# Antibody Fv variants against ribosomal protein bS16

A surface that mixes charged side chains, hydrophobic groups and exposed backbone is a difficult one to cover, because every polar group removed from water needs a suitable new partner. The site examined here, on the bacterial small ribosomal subunit protein bS16, posed this problem across two helices, a loop and the neighbouring strands. All structures were predicted, and each effect was derived by comparing modelled interfaces rather than by measurement.

Target sequence: MAVQIRMKRVGAINRSQWRIVVADVKMPRDGRFIEEIGSYDPLPLDEKFKINKDRLEYWLGQGARLSPSVKSLIKRAAKKTKKLTGAKS

Starting Fv: VH: QVQLVQSGAEVKKPGASVKVSCKGSGYTFTSYGMHWVRQAPGQRLEWIGEILPLYNTPKYNQKFKGRVTLTVDISASTAYMELSSLRSEDTAVYYCARNDSEKMSLIWGQGTLVTVSS VL: DVVMTQSPLSLPVTPGEPASISCRSSQSLLHKYLGNRLNWYLQKPGQSPQLLIYGGSNRASGVPDRFSGSGSGTDFTLKISRVEAEDVGVYYCMQGFELPHTFGQGTKVEIK

Computed backbone of the complex, before any changes:
Amino acid sequence: MAVQIRMKRVGAINRSQWRIVVADVKMPRDGRFIEEIGSYDPLPLDEKFKINKDRLEYWLGQGARLSPSVKSLIKRAAKKTKKLTGAKS
Amino acid sequence: QVQLVQSGAEVKKPGASVKVSCKGSGYTFTSYGMHWVRQAPGQRLEWIGEILPLYNTPKYNQKFKGRVTLTVDISASTAYMELSSLRSEDTAVYYCARNDSEKMSLIWGQGTLVTVSS
Amino acid sequence: DVVMTQSPLSLPVTPGEPASISCRSSQSLLHKYLGNRLNWYLQKPGQSPQLLIYGGSNRASGVPDRFSGSGSGTDFTLKISRVEAEDVGVYYCMQGFELPHTFGQGTKVEIK
Repeated sequence: MAVQIRMKRVGAINRSQWRIVVADVKMPRDGRFIEEIGSYDPLPLDEKFKINKDRLEYWLGQGARLSPSVKSLIKRAAKKTKKLTGAKS
Repeated sequence: QVQLVQSGAEVKKPGASVKVSCKGSGYTFTSYGMHWVRQAPGQRLEWIGEILPLYNTPKYNQKFKGRVTLTVDISASTAYMELSSLRSEDTAVYYCARNDSEKMSLIWGQGTLVTVSS
Repeated sequence: DVVMTQSPLSLPVTPGEPASISCRSSQSLLHKYLGNRLNWYLQKPGQSPQLLIYGGSNRASGVPDRFSGSGSGTDFTLKISRVEAEDVGVYYCMQGFELPHTFGQGTKVEIK
């Protein structure tokens, strides 16, 4: 079974929120999943992104694919952390 | 067509360090983990560690902790394994291997012979 | 660490005859979602390992159907229904269930 780390849409019709899930690649985007490892809420001014790094690393080590959207979120979160740290130094 | 091309054979003296490169092509380098495995003459295959290029996050077999460093250069699509404080028992063929997500298995490079002799 | 034990370690065979290789793990390799985290590799002389069987029983692309894998949990078997000259080399089982990933000792298959 091939698995992917991707976003699953949740929330109300006019207020999308996302779970970051590990799922069988054959499963529909918003269908069943193996494990939830994070969340993403784009609406707040400081957008909320959480991911369990240990579980992400576990599944990547098992060979799971990153979806482009999750990969983009991870890169943006890493850039924000680097910018804040660099600004204080 | 995924390809992993490793650097050439090396001869080192005890106490030195060696750095083996592994260039990946035919895939998105940051989307897959890279493993390192070695095989000493007549011995079983031995997992050294893995690195996740997107996070630049290594994990090591405790047997090698303190002597091995795994790194990546994302712009060059290249992974590196550096082994320090070499001993004669480190003489082995060193392989890089990428995860294969469809088979949950490894796709191997051609191997790099490292010889440690006085 | 998960200990992987292969038997036999040396397997001389007559061409056209069957061969069977056992791999035993010190703990179950059956993942709830991924299935058996056990792969078989063949390393031909002078070559890197090549995948034969993944998930305990699935043949990799291009692997002849004379190769088959069976077993689950802690006990796995690789069978070659009719050994051919190109099948010589060292066969390894590998567990991918947990870190560090570990390999069996290898089974050297050679023509007698």

Numbering is sequential along each chain and follows no antibody scheme. Binder residues are marked VH or VL, and unmarked residues belong to the target. Each mutant was made from, and compared with, the best design at that point, termed the baseline.

## VH CDR1 and CDR2 against the target helices

VH T30P+Y55D+K59G replaced a threonine hydrogen-bonded to K71, a tyrosine resting against L56 and I74, and a lysine lying along E57. The predicted verdict was a severely impaired binder. The mutant could not be placed reliably on the target, so its contacts were unknown. Lost hydrophobic cover, an acid near E57 or altered loop geometry could each have contributed.

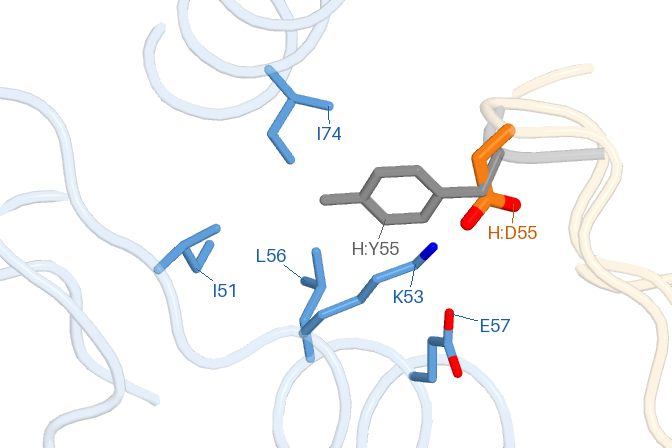
VH Y55D is overlaid on the baseline pose near L56, E57 and I74, with the old side chain in gray, the new one in orange and target residues in blue. In every panel, a dashed line is a polar contact in that particular model; the discussion ignores those that don't recur across predictions.

VH Y55I changed only the tyrosine that met L56 and I74. With it in place, the binder outperformed the baseline in the prediction, and the substitution was carried forward. The isoleucine lay against E57, suggesting that a compact aliphatic side chain fitted this helix better than a bulky phenol.

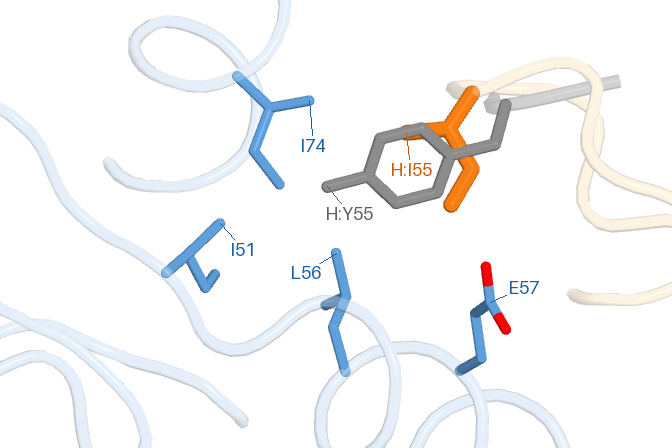
VH Y55I is shown beside L56, E57 and I74.

VH Y32G removed a ring that had no persistent contact with the target. Mutant and baseline were predicted to bind about equally, and the tyrosine was kept. Glycine made no lasting contact either, while the VH S31 hydrogen bond to K71 and the VH M104 contact with G63 disappeared, apparently at little cost.

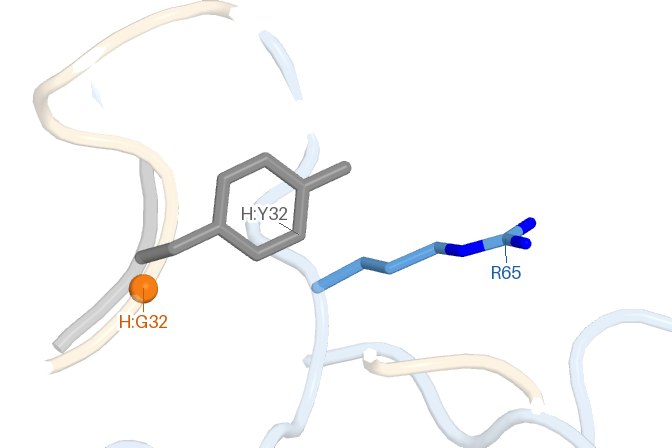
VH Y32G is shown with R65.

VH S31G+E50Y+I55T altered the serine bonded to K71, a glutamate that grazed E57 and G61, and the isoleucine against E57. Introducing these substitutions lowered predicted binding, and none was retained. VH Y50 hydrogen-bonded to the E57 backbone and covered G61, but VH G31 lost hold of K71 and VH T55 only brushed I74. The losses may have outweighed the tyrosine's gains, although the effects were not separated.

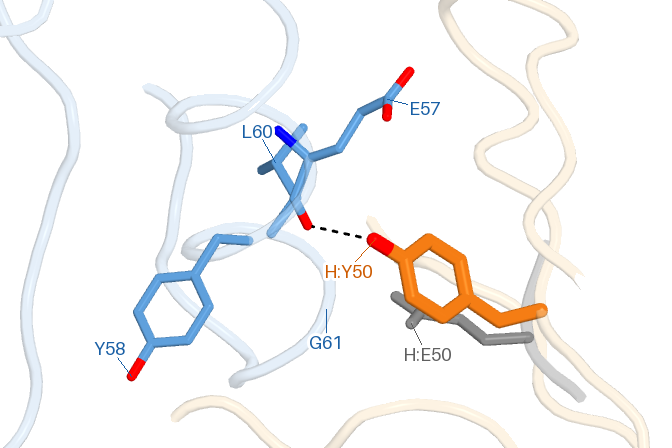
VH E50Y is shown among E57, Y58, L60 and G61.

## Target Q62 and the K71/K75 pair

VL R37M replaced an arginine hydrogen-bonded to Q62. The change appeared to hurt modelled binding and was set aside. Methionine made only glancing contact with Q62, and its inability to donate a hydrogen bond to the glutamine probably explained the decline.

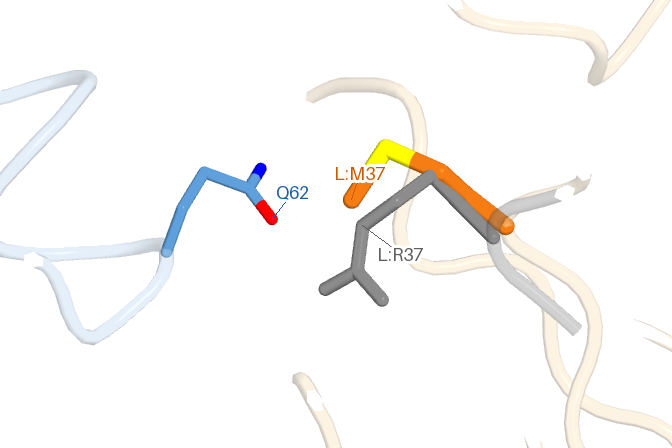
VL R37M is shown beside Q62.

VH T30D+N99S with VL G96S changed the threonine bonded to K71, an asparagine that bonded to the L60 backbone and touched G63, and a glycine whose backbone bonded to Q62. The computed verdict was an equivalent binder, so the baseline stood. VH D30 formed salt bridges with K71 and K75, VL S96 preserved the backbone bond, and VH S99 had no lasting contact. A gain at one position may have cancelled a loss at another.

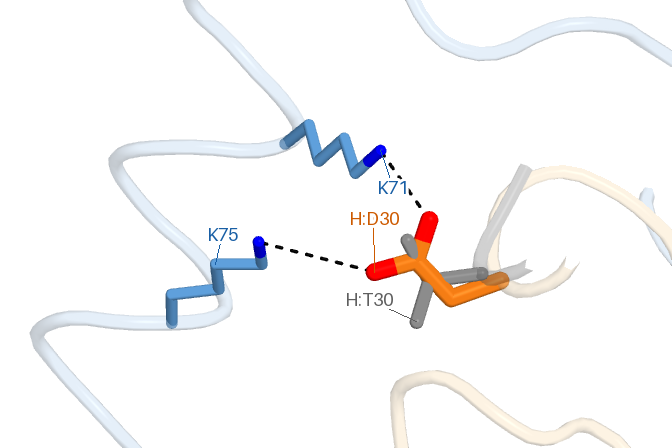
VH T30D, from the combined mutant, is shown with K71 and K75.

VH T30D alone again replaced the threonine bonded to K71. This mutant outperformed the baseline in the prediction and took its place. The aspartate bridged K71 and K75, and a carboxylate plausibly suited these lysines, a helical turn apart, better than a neutral hydroxyl. By inference, VH N99S, VL G96S or both had masked this benefit in the preceding mutant.

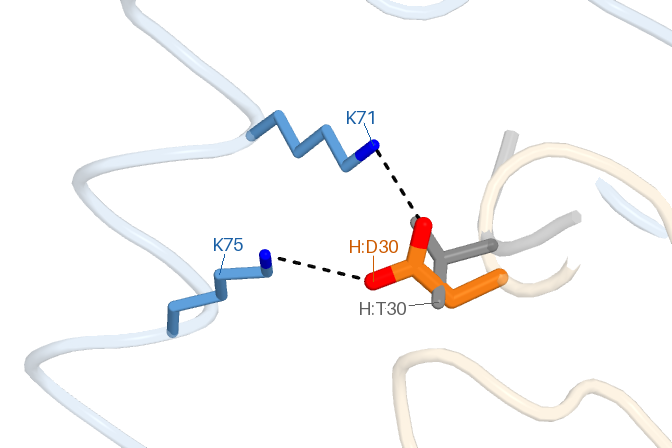
VH T30D, as a single substitution, is shown with K71 and K75.

## VL CDR1 and the surrounding loops

VH L54V with VL Y33I+L34F changed a leucine nestled against K71, I74 and K75, a tyrosine on target I34, and a leucine against V3, W59 and Q62. The mutant was predicted to bind more weakly than the baseline and was dropped. Both VL positions kept their partners, but VH V54 met L66 instead. The VH E102 salt bridge to R65 was lost, as was a contact that VH I55 made with L56 in this baseline. Valine may have been too short to reach the helix, though its effect was not isolated.

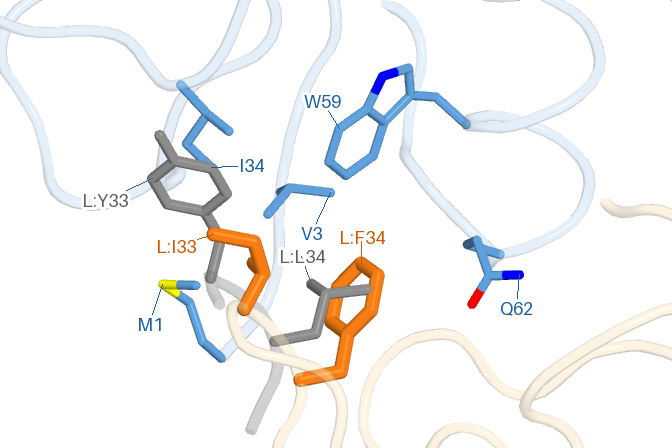
VL Y33I+L34F is shown with target V3, I34, W59 and Q62.

VH K59Y with VL H31L+L34Y replaced a lysine now salt-bridged to E57, a histidine hydrogen-bonded to Y58, and the leucine against V3, W59 and Q62. Introducing them lowered computed binding, and the baseline was kept. VH Y59 hydrogen-bonded to E57, VL L31 leaned on W59, and VL Y34 bonded to the M1 backbone while touching M1, V3 and I34. These and other new contacts apparently did not repay the loss of the charge pair, the Y58 bond and the leucine's fit.

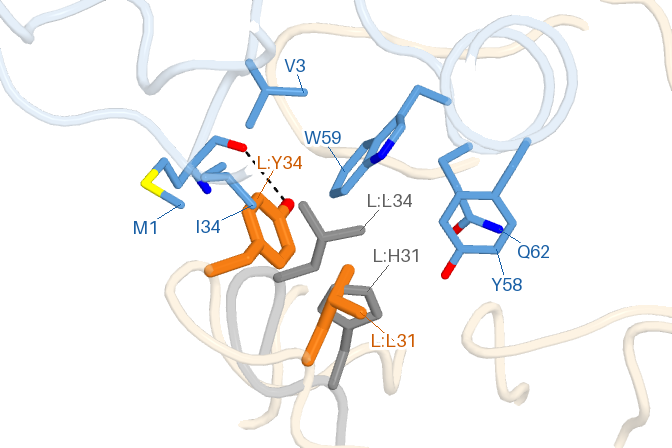
VL H31L+L34Y is shown with M1, V3, Y58 and W59.

VH T57Y+N99Q with VL R37Y altered a threonine against E57, the asparagine now bonded to the backbone of both L60 and G61, and the arginine bonded to Q62. The combination appeared to hurt predicted binding greatly and was discarded. Each new residue kept the main partners of the old one, but VH E102 lost its salt bridge to R65, and VL L34 and VL G96 both lost Q62. The added bulk may have displaced neighbouring loops.

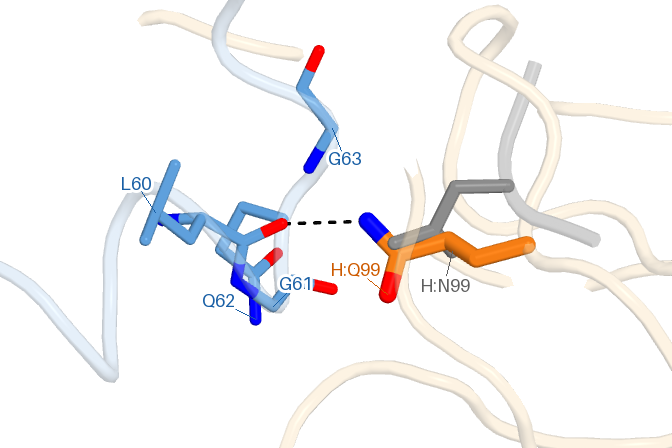
VH N99Q is shown beside L60, G61, Q62 and G63.

VH L52K+L54D with VL F97T replaced one leucine against E57 and L60, another against K71, I74 and K75, and a phenylalanine that skimmed Y58 and Q62. The predicted verdict was a severely impaired binder, which was not retained. No reliable binding arrangement emerged. Although each new charge had an opposite charge nearby, these VH positions probably needed nonpolar surface to cover L60 and I74. The VL substitution may also have contributed.

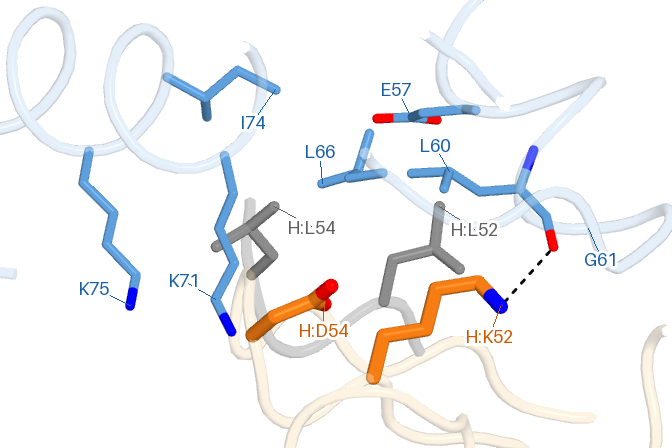
VH L52K+L54D is shown with E57, L60, K71, I74 and K75.

VL L34S changed only the leucine against V3, W59 and Q62. With it in place, the binder fell far below the baseline in the prediction, and leucine was kept. Serine made just a faint contact with M1. It was probably too small and polar to cover the hydrophobic patch formed by V3 and W59.

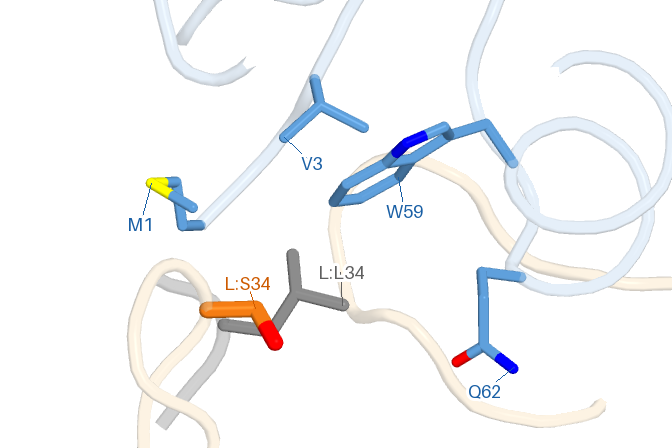
VL L34S is shown with M1, V3, W59 and Q62.

## VH residues around target G61 to R65

VH S31D+N99S+E102F replaced the serine bonded to K71, the asparagine bonded to the backbone of L60 and G61, and the glutamate paired with R65. The mutant was predicted to bind more tightly and became the baseline. VH D31 formed a salt bridge with K71, VH F102 rested on A2, and VH S99 made no persistent contact. VL R37 gained a hydrogen bond to the Q62 backbone, while VL G96 lost its bond to that residue. Additional negative charge beside K71 was a plausible source of the gain, but no mutant tested it alone.

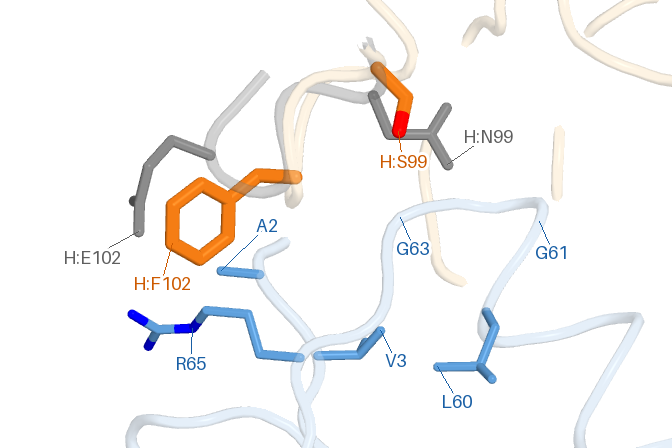
VH N99S+E102F is shown with A2, L60, G61 and R65.

VH F102S removed the ring that rested on A2. Introducing it left predicted binding essentially intact, and the baseline kept its phenylalanine. Serine only grazed Q62 and G63. The A2 contact therefore seemed dispensable and was unlikely to explain the preceding gain.

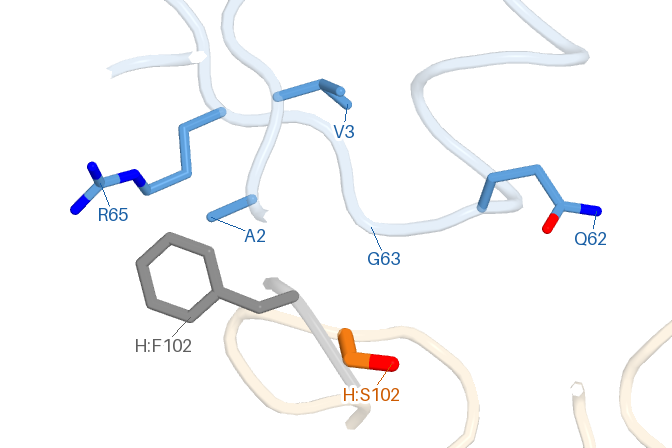
VH F102S is shown with A2, Q62 and G63.

VH S101E replaced a serine that by then lay only loosely against G63 and R65. The change appeared neutral for modelled binding and was not adopted. The glutamate lay along R65 without forming a salt bridge, although VH D31 gained one to that arginine. Pairing with R65 may have yielded little more than it cost in lost hydration.

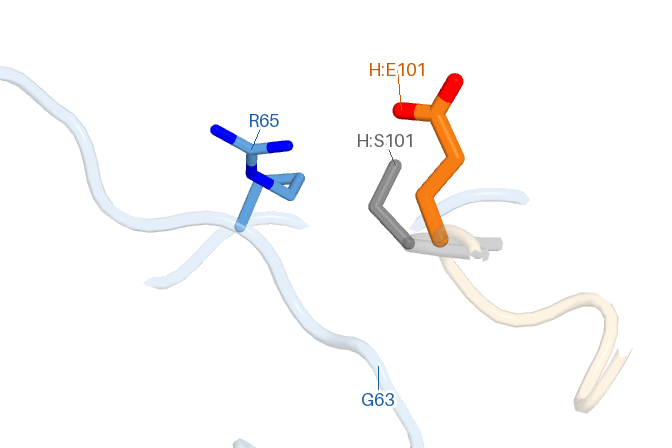
VH S101E is shown beside G63 and R65.

VH E50P replaced a glutamate in marginal contact with G61. The computed verdict was a severely impaired binder, and the glutamate was kept. Proline made no stable contact, while VH T57 gained a hydrogen bond to E57 and VL G96 regained its bond to Q62. The contacts did not explain the result. Proline, which restricts the backbone and lacks an amide hydrogen, may have distorted the base of VH CDR2.

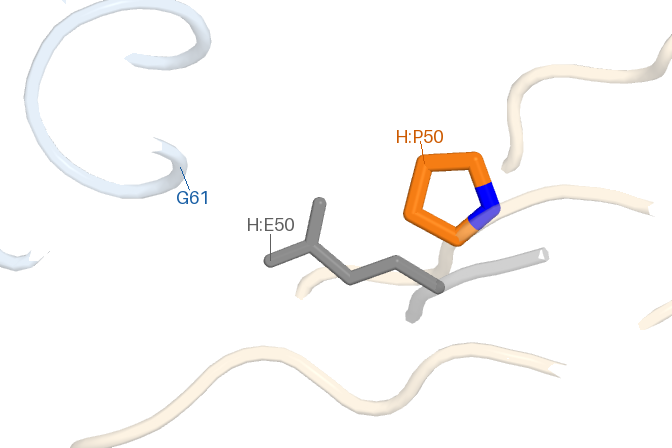
VH E50P is shown near G61.

## The interface as a whole

The best design carried VH T30D+S31D+Y55I+N99S+E102F and an unchanged VL. It ranked far above the starting Fv in predicted binding, and its interface was modelled with moderate confidence.

Final Fv: VH: QVQLVQSGAEVKKPGASVKVSCKGSGYTFDDYGMHWVRQAPGQRLEWIGEILPLINTPKYNQKFKGRVTLTVDISASTAYMELSSLRSEDTAVYYCARSDSFKMSLIWGQGTLVTVSS VL: DVVMTQSPLSLPVTPGEPASISCRSSQSLLHKYLGNRLNWYLQKPGQSPQLLIYGGSNRASGVPDRFSGSGSGTDFTLKISRVEAEDVGVYYCMQGFELPHTFGQGTKVEIK

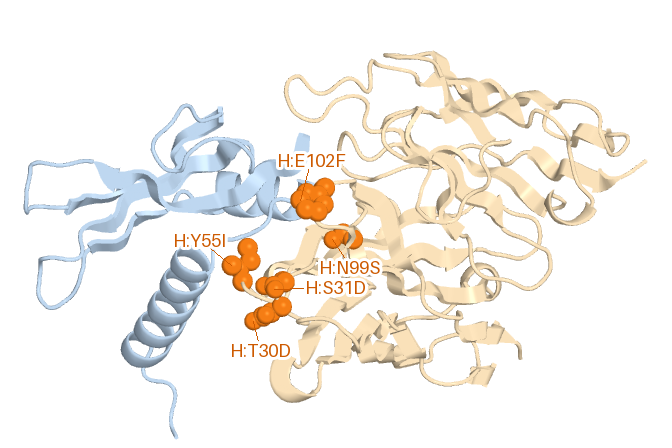
The final complex is shown with the target in pale blue, the binder in pale orange and the side chains that differ from the start as orange spheres.

The predictions favored negative charge facing K71 and K75, with direct support for aspartate at VH 30 and indirect support at VH 31. They also favored medium-sized aliphatic side chains: isoleucine at VH 55 against E57 and L60, and leucine at VL 34 against V3 and W59. Arginine at VL 37 was the preferred hydrogen-bond donor to Q62. VH L52 and VH L54 on the helices, VH K59 opposite E57, VL H31 beside Y58 and VL Y33 on I34 also carried the interface, although they were varied only in combinations. VH 32, 101 and 102 tolerated quite different side chains.

The predictions argued most directly against a small polar residue at VL 34, loss of the donor at VL 37 and proline at VH 50. With less certainty, they also disfavored charges at VH 52, 54 and 55, and added bulk around G61 and Q62.